The target is a YheC/YheD family protein from Paenibacillus.

Target sequence: MKSGKKRRHRISDKWAKTNALLGDKGLRLYIPQTRRFSQYTLRSMLEAYGMVYVKPVRGSLGRGVMRVEREAGGGYAYQLGSNRRSFGSFDACHLAIKRDIAGKSYLVQRGIHLLKYEGRAFDLRVVVQKSPSGGFEATGTVARVSYPGKIVTNGSQGGTILPADQVLQPHVGSGQKDAMIAHLERIGIQTIRQLRRRYPGMVEIGLDIAIDSQLRPWILEVNTTPDHCPFAILQDQTMIRRIIHYGRQYGVTYRLNCNKAKTVL

Starting nanobody (VHH), numbered sequentially along the chain: EVQLVESGGGLVQAGGSLRLFCAASGFTFSDYGMAWLRQAPGKRREWVAYIFLGIGPSYAKSVKDRFTISRDNAKNTVSLQMNSLKPEDTAIYFCAKFPGFFNDNGLSWGQGTQVTVSS

Co-folded model of the target and the binder:
């Protein structure tokens, strides 16, 4: 059998992916409200939620992501990278954000207050792949713990990679962490099935899932060409071997340059 | 007041089958996920199966392909079909309500129903 190096089909438009998912009534429960960025949508969503994320429609590695919040006392602030700026009025905050956007297309998404592990926010990466036996299977779940002071958890911004069960242990009862992981896996499988209605050739995704203080999962983003390095740097290699094996069955060979993330806080 | 009443337990020989039922009241049943958990003597309570809103069911590895969870929103019931039973399945089985998720630090659950599997 030939070993083909087949490029994964990248779907970079976050707005198109979000709209595809909203067509599934069950998945809607796990999607934070998301709108195209405008002065109106920024204002209305800040009023509704107090904290939102402004992020590019196209982009990767957490670049350009801003956390925007209403401050106690009536002001506004946003953070881009490690730089936080405060404003006395919405109009001043919006103008500054508009300058940073620089004419590119952005989304406003409801902000989710993330669970923390040892004082640091985390999210979970869930990988779903076409199974050799047919259908789709979740092949890996891993925690991405934010670097102190950062508003994103991805490893290219200095985040730390830990086993998902280790990070979930302080938050869920014994036995419930396996159920939580199984639930995230089912969300992932439903997600790729729904995306395939619009993108029928899709064979793998990586979901970035937040868990809030009520232990409710939220799909923050779906990556159609996920970086699998977080699994390759774990001590337990079981998940990365499965991911690689499944990818080979549909003709994908991964290039794993795994030098940016840590496994120690 | 939330009430969850489990039934259908009993004594069965290894290889046999049982069907457990849970009648739910005191909340809008269709708005919540439901689960079965079990506790064997001297062991901690463990997850068996979940059925969530809009998402297909999930099973513990030890019962996958032998147990089936289902729900009837019209009758406010959840059930667990247990096939190919083994002595290690012996436990008190609890029905549990989730607010769709694993919040509330403790599940709302009933008093349980005993399942005993003889070798």
């Amino acid at each position: 059998m030939k070993s083909g190096k087949k490029r994964r089909h990248r779907i970079s438009d976050k707005w198109a992916k979000t709209n595809a998912l909203l067509g599934d009534k069950g998945l809607r429960l796990y999607i934070p409200q998301t709108r195209r960025f405008s002065q109106y949508t920024l204002r209305s969503m800040l009023e509704a939620y107090g904290m939102v994320y402004v992020k590019p429609v196209r982009g990767s590695l957490g670049r350009g992501v801003m956390r925007v919040e209403r401050e106690a006392g009536g002001g506004y602030a946003y953070q881009l990278g490690s730089n936080r700026r405060s404003f006395g009025s919405f109009d001043a905050c919006h103008l500054a954000i508009k300058r940073d956007i620089a004419g590119k297309s952005y989304l406003v998404q409801r902000g989710i207050h993330l669970l923390k592990y040892e004082g640091r926010a985390f999210d979970l990466r869930v990988v779903v792949q076409k199974s050799p036996s047919g259908g789709f299977e979740a092949t890996g779940t891993v925690a991405r713990v934010s670097y102190p002071g950062k508003i994103v958890t991805n490893g290219s911004q200095g985040g730390t990679i830990l086993p998902a069960d280790q990070v979930l242990q302080p938050h869920v009862g014994s036995g419930q962490k396996d159920a939580m992981i199984a639930h995230l896996e089912r969300i992932g499988i439903q997600t790729i099935r729904q995306l395939r209605r619009r993108y029928p050739g899709m064979v793998e995704i990586g979901l970035d899932i937040a868990i809030d203080s009520q232990l409710r999962p939220w799909i923050l983003e779906v990556n159609t060409t996920p970086d699998h390095c977080p699994f390759a740097i774990l001590q337990d290699q079981t998940m990365i071997r499965r991911i690689i094996h499944y990818g080979r069955q549909y003709g994908v060979t991964y290039r794993l340059n795994c030098n940016k993330a840590k496994t120690v806080l | 007041e939330v009430q969850l009443v489990e039934s259908g337990g009993g004594l069965v020989q290894a290889g046999g089958s049982l069907r457990l039922f849970c009648a739910a009241s005191g909340f809008t049943f269709s708005d919540y996920g439901m689960a079965w958990l079990r506790q064997a003597p001297g062991k901690r309570r463990e997850w068996v199966a979940y059925i969530f809103l809009g998402i297909g069911p999930s099973y513990a590895k030890s019962v996958k392909d032998r147990f089936t969870i289902s729900r009837d929103n019209a009758k406010n019931t959840v059930s667990l079909q247990m096939n190919s039973l083994k002595p290690e399945d012996t436990a008190i089985y609890f029905c549990a309500k989730f607010p769709g998720f694993f919040n509330d630090n403790g599940l709302s659950w009933g008093q349980g129903t005993q399942v005993t599997v003889s070798s």

Nothing here has been measured: all structures and outcomes are computed predictions.

Is the S58I variant of the binder predicted to retain less affinity than the starting design?

Result: No, it is predicted to hold more. The starting design has no reliable placement on the target, whereas this one settles with I58, in CDR2, against target R186. The larger, nonpolar side chain probably covers the hydrocarbon part of the arginine better than serine can. This design becomes the parent, the best so far and the basis for further replacements.

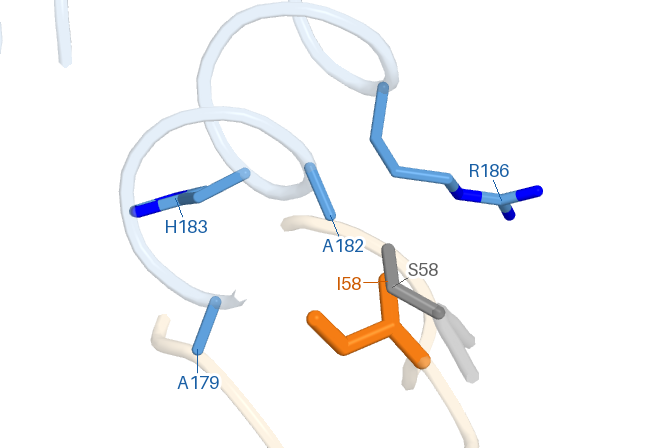
S58I near target A179, A182, H183 and R186, with the old side chain gray, the new one orange and target residues blue. The close-ups each come from a single predicted structure, whose polar contacts are dashed; the text counts only contacts that most of the models share.

Does the L53P/G54P/P57V variant hold on to the target more tightly?

Result: Seemingly not; its predicted grip loosens sharply. In the parent's CDR2, L53 makes a backbone hydrogen bond to target Y30, G54 grazes target G26 and L29, and P57 brushes target R186. The variant cannot be placed reliably. Proline restricts the backbone and lacks an amide hydrogen, so the new prolines may distort the loop, though no replacement can be blamed individually.

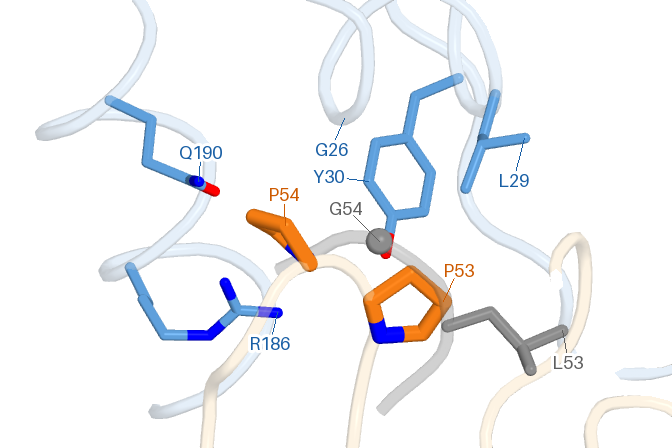
L53P and G54P, with target G26, L29, Y30, R186 and Q190.

Is G56Y expected to increase the binder's affinity for the target?

Result: No; a large decrease is expected. Binder G56 only skims target R186, yet with tyrosine there the design has no dependable binding position. This part of CDR2 may need glycine's backbone freedom, or may lack room for a ring.

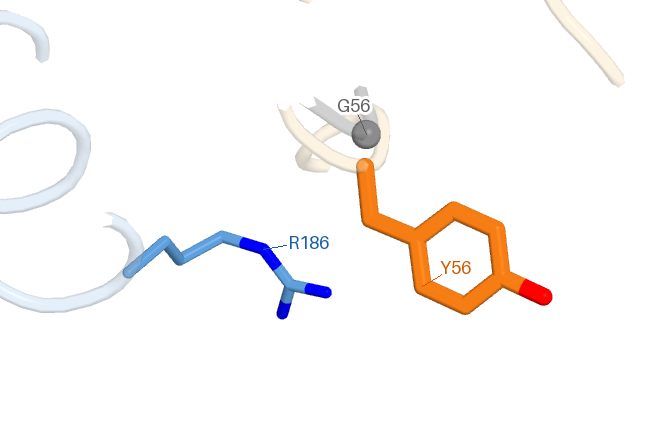
G56Y, with target R186.

Does the Y50N/F52N/F101T variant retain less computed affinity than the parent?

Result: Yes, it is computed to retain far less. In the parent, Y50 rests on target A179 and F52 on target H183, while F101 in CDR3 has no consistent partner. With small polar side chains replacing these rings, no convincing complex forms. Loss of the CDR2 packing is a plausible cause, but the effects are not separated.

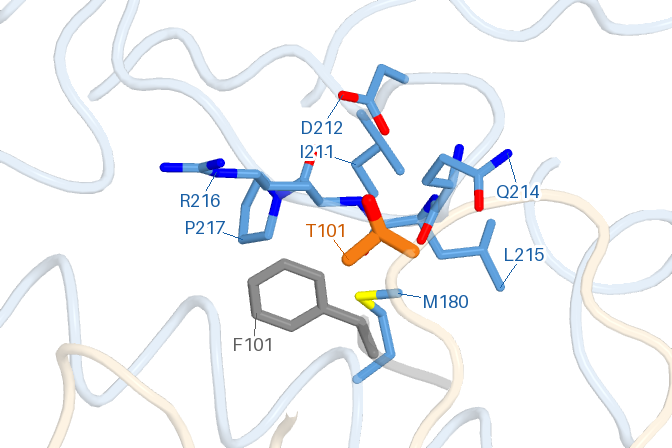
F101T laid onto the parent's pose, near target M180, Q214 and L215.

Does the F98L/F101D/N103S variant grip the target more tightly?

Result: Seemingly not; its modelled grip is much looser. Of these CDR3 residues, F98 lightly meets target Q176, and F101 and N103 make no lasting contact. Such sparse contacts do not explain why the design loses its placement; a change in loop shape or charge may be responsible.

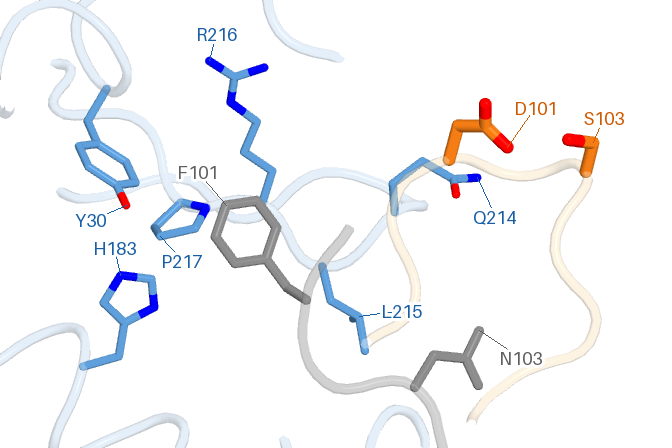
F101D and N103S laid onto the parent's pose, with target residues including H183, Q214 and L215.

Is P99D expected to raise affinity?

Result: No; a steep fall is expected. Binder P99 only just reaches target Q214, and the aspartate design finds no settled position. The proline may hold CDR3 in a useful shape, or a negative charge may be poorly tolerated here.

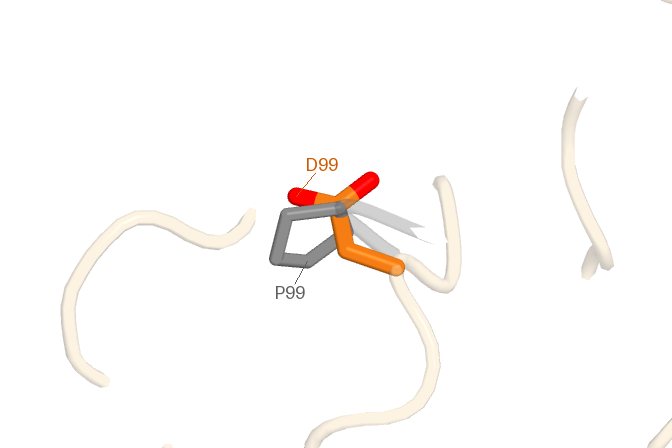
P99D laid onto the parent's pose, with no target residue close enough to be drawn.

Is the Y50D/G54S/F98H variant predicted to keep less affinity than the parent?

Result: Yes, it is predicted to keep much less. The parent sets Y50 against target A179, with glancing contacts from G54 to target G26 and L29 and from F98 to target Q176. The variant has no trustworthy placement. Making the aromatic positions more polar could weaken packing, and serine could constrain CDR2, but the share of each is unknown.

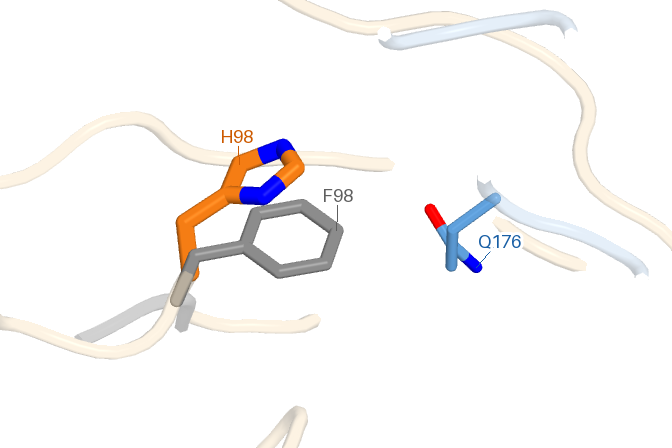
F98H laid onto the parent's pose, with target Q176.

Does the F52L variant hold the target more firmly?

Result: Seemingly not; its predicted hold weakens greatly. Binder F52 lies against target H183, and this replacement alone leaves the design without a reliable position. Leucine is also hydrophobic, so the flat shape or reach of the ring appears to matter.

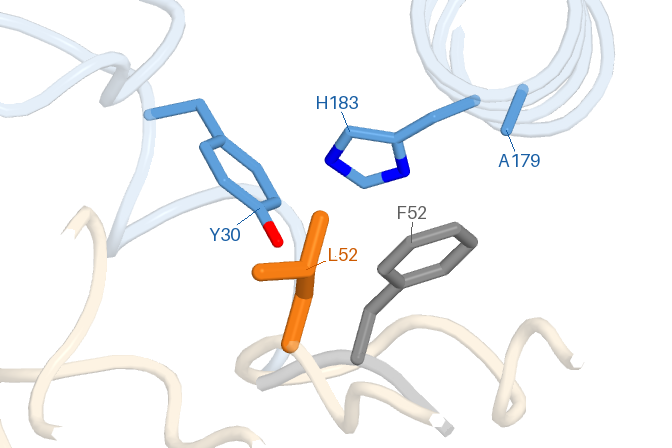
F52L, with target Y30, A179 and H183.

Is F101W/F102K/N103S expected to increase affinity for the target?

Result: Yes, a large increase is expected, and this design becomes the parent, keeping S58I. Where binder F101 has no regular partner, the broader W101 lies against target S213 and L215. Binder F102 rests on target Q176 and M180; K102 instead lies along target P170 and H171, hydrogen bonds to the backbone of Q169, and pairs its own backbone with that of H171. Binder position 103 makes no stable contact before or after. CDR3 seems better anchored, though the credit belongs to the replacements as a group.

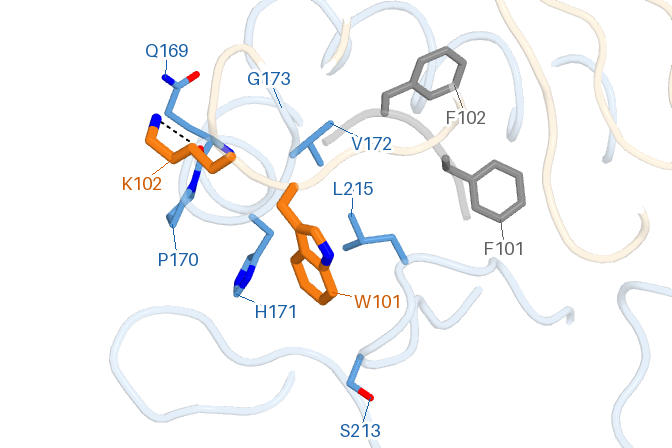
F101W and F102K, with the old binder laid onto the new pose, near target Q169, P170, H171, S213 and L215.

On this parent, does the F52L variant retain less predicted affinity?

Result: Yes, it is predicted to retain far less. Binder L52 still meets target H183, as F52 does. Elsewhere, binder I58 gains contact with target A182 while binder P99 loses target M180. These modest changes hardly explain so large a drop, but the loss in both parents suggests that an aromatic ring suits the neighbouring histidine better than a branched chain.

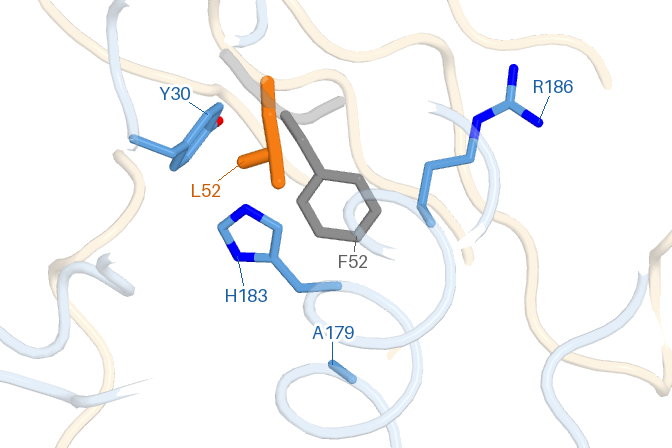
F52L, with target Y30, A179, H183 and R186.

Does the Y32R/G54A/S103R variant hold on more tightly?

Result: Seemingly not; its computed grip loosens greatly. In CDR1, R32 turns a faint contact with target Q214 into packing and a hydrogen bond to its backbone, while R103 in CDR3 finds no steady partner. In CDR2, A54 presses against target G26 but lacks the backbone hydrogen bond that G54 makes to target Q190. Binder L53 also loses its bond to target Y30, and binder I55 its contact with target I187. The added methyl group may displace CDR2, although the arginines could contribute to the loss.

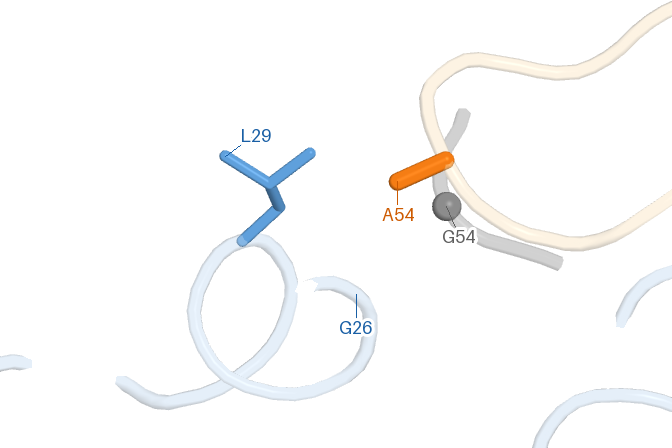
G54A, with target G26 and L29.

Is K102Y expected to strengthen binding?

Result: No; much weaker binding is expected. Binder K102 lies along target Q169, P170 and H171. The tyrosine instead sits among target A179, M180, H183 and L215, hydrogen bonding to H183, and the binder shifts. Binder I58 gains target A182, but F98 loses target A179 and M180, and P99 loses target M180. The new ring seems to compete for a surface that CDR3 already covers, while giving up the backbone pairing with target H171.

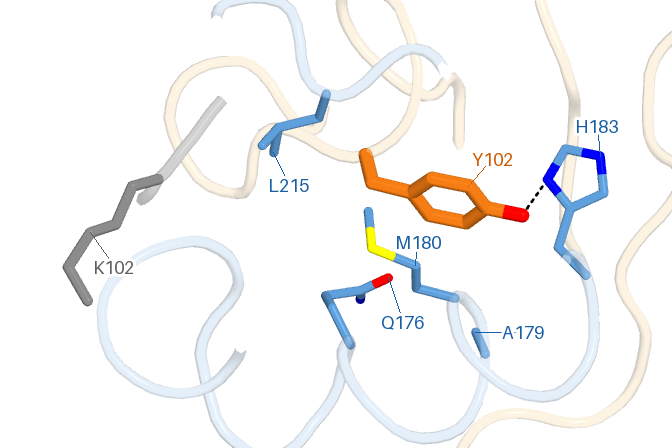
K102Y, with the old binder laid onto the new pose, near target Q176, A179, M180, H183 and L215.

Does the I55V variant retain less modelled affinity than the parent?

Result: No, it is modelled to hold more, and it becomes the parent. Binder V55 keeps the isoleucine's contacts with target R186, I187 and Q190 but no longer reaches target Y30, and binder F52 gains contact with target A182. A shorter side chain that stays nonpolar may let CDR2 seat more closely.

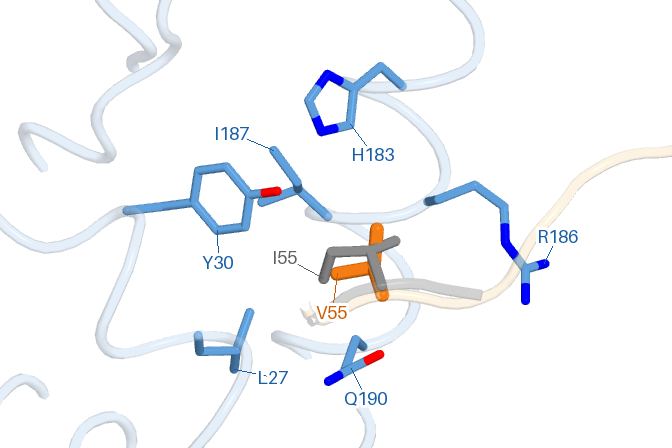
I55V, with target L27, Y30, H183, R186, I187 and Q190.

Does the K102V variant grip the target more firmly?

Result: Seemingly not; its predicted grip stays similar, and the parent keeps K102. In this parent, the lysine's contact is the backbone pairing with target H171. Valine preserves it and adds packing against target P170, H171 and V172, without a clear benefit. The backbone bond therefore seems to matter more than lysine's charge or length.

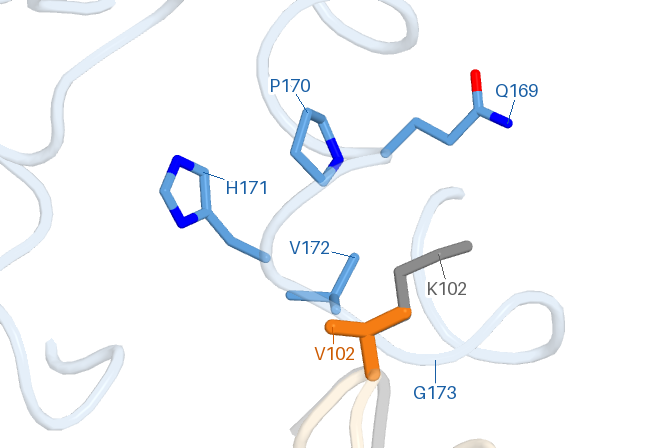
K102V, with target Q169, P170, H171, V172 and G173.

Is V55T expected to increase the binder's affinity?

Result: No; a decrease is expected. Binder T55 stays against target I187 but loses target R186 and Q190. Binder F52 also parts from target A182, and binder G56 loses its backbone hydrogen bond to target R186. Threonine resembles valine in shape but swaps a methyl for a hydroxyl, suggesting that this site prefers a nonpolar side chain.

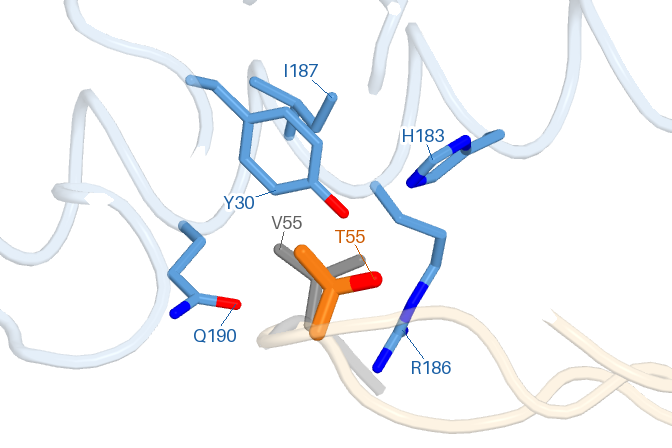
V55T, with target Y30, H183, R186, I187 and Q190.

The best design overall is I55V/S58I/F101W/F102K/N103S. It has a confidently modelled interface and is predicted to bind far better than the starting design.

Final sequence: EVQLVESGGGLVQAGGSLRLFCAASGFTFSDYGMAWLRQAPGKRREWVAYIFLGVGPIYAKSVKDRFTISRDNAKNTVSLQMNSLKPEDTAIYFCAKFPGWKSDNGLSWGQGTQVTVSS

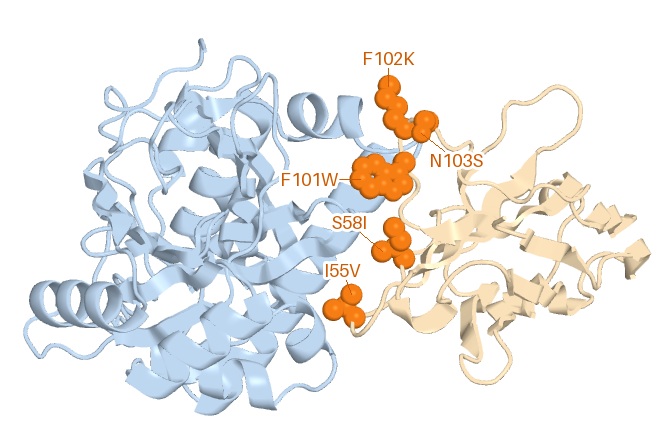
The whole final complex, with the target pale blue, the binder pale orange and side chains that differ from the start as orange spheres.

What does this target want from a binder?

The predictions favor CDR2 and CDR3 together covering the target's helical surface from Q176 to Q190. In CDR2, they favor an aromatic F52 against target A182, H183 and R186, a small nonpolar V55 against target R186, I187 and Q190, and a hydrophobic I58 on target R186, with Y50 resting on target A179. Binder L53, G54 and G56 add backbone hydrogen bonds to target Y30, Q190 and R186, respectively, so the loop's shape appears worth preserving.

In CDR3, the favored design lays F98 across target Q176, A179, M180 and H183, with P99 on target L215 and the large W101 ring on target Q214 and L215. Backbone hydrogen bonds join binder K97 and G100 to target Q176, G100 to target G173, and position 102 to target H171. Lysine and valine serve about equally at 102.

The predictions argue against leucine at binder position 52, a polar threonine at 55, tyrosine at 56 or 102, and aspartate at 99. Designs that replace binder Y50, G54 or F98 also fare poorly, though always alongside other replacements. Added contacts bring no predicted gain in these designs when they come at the cost of existing packing and backbone bonds.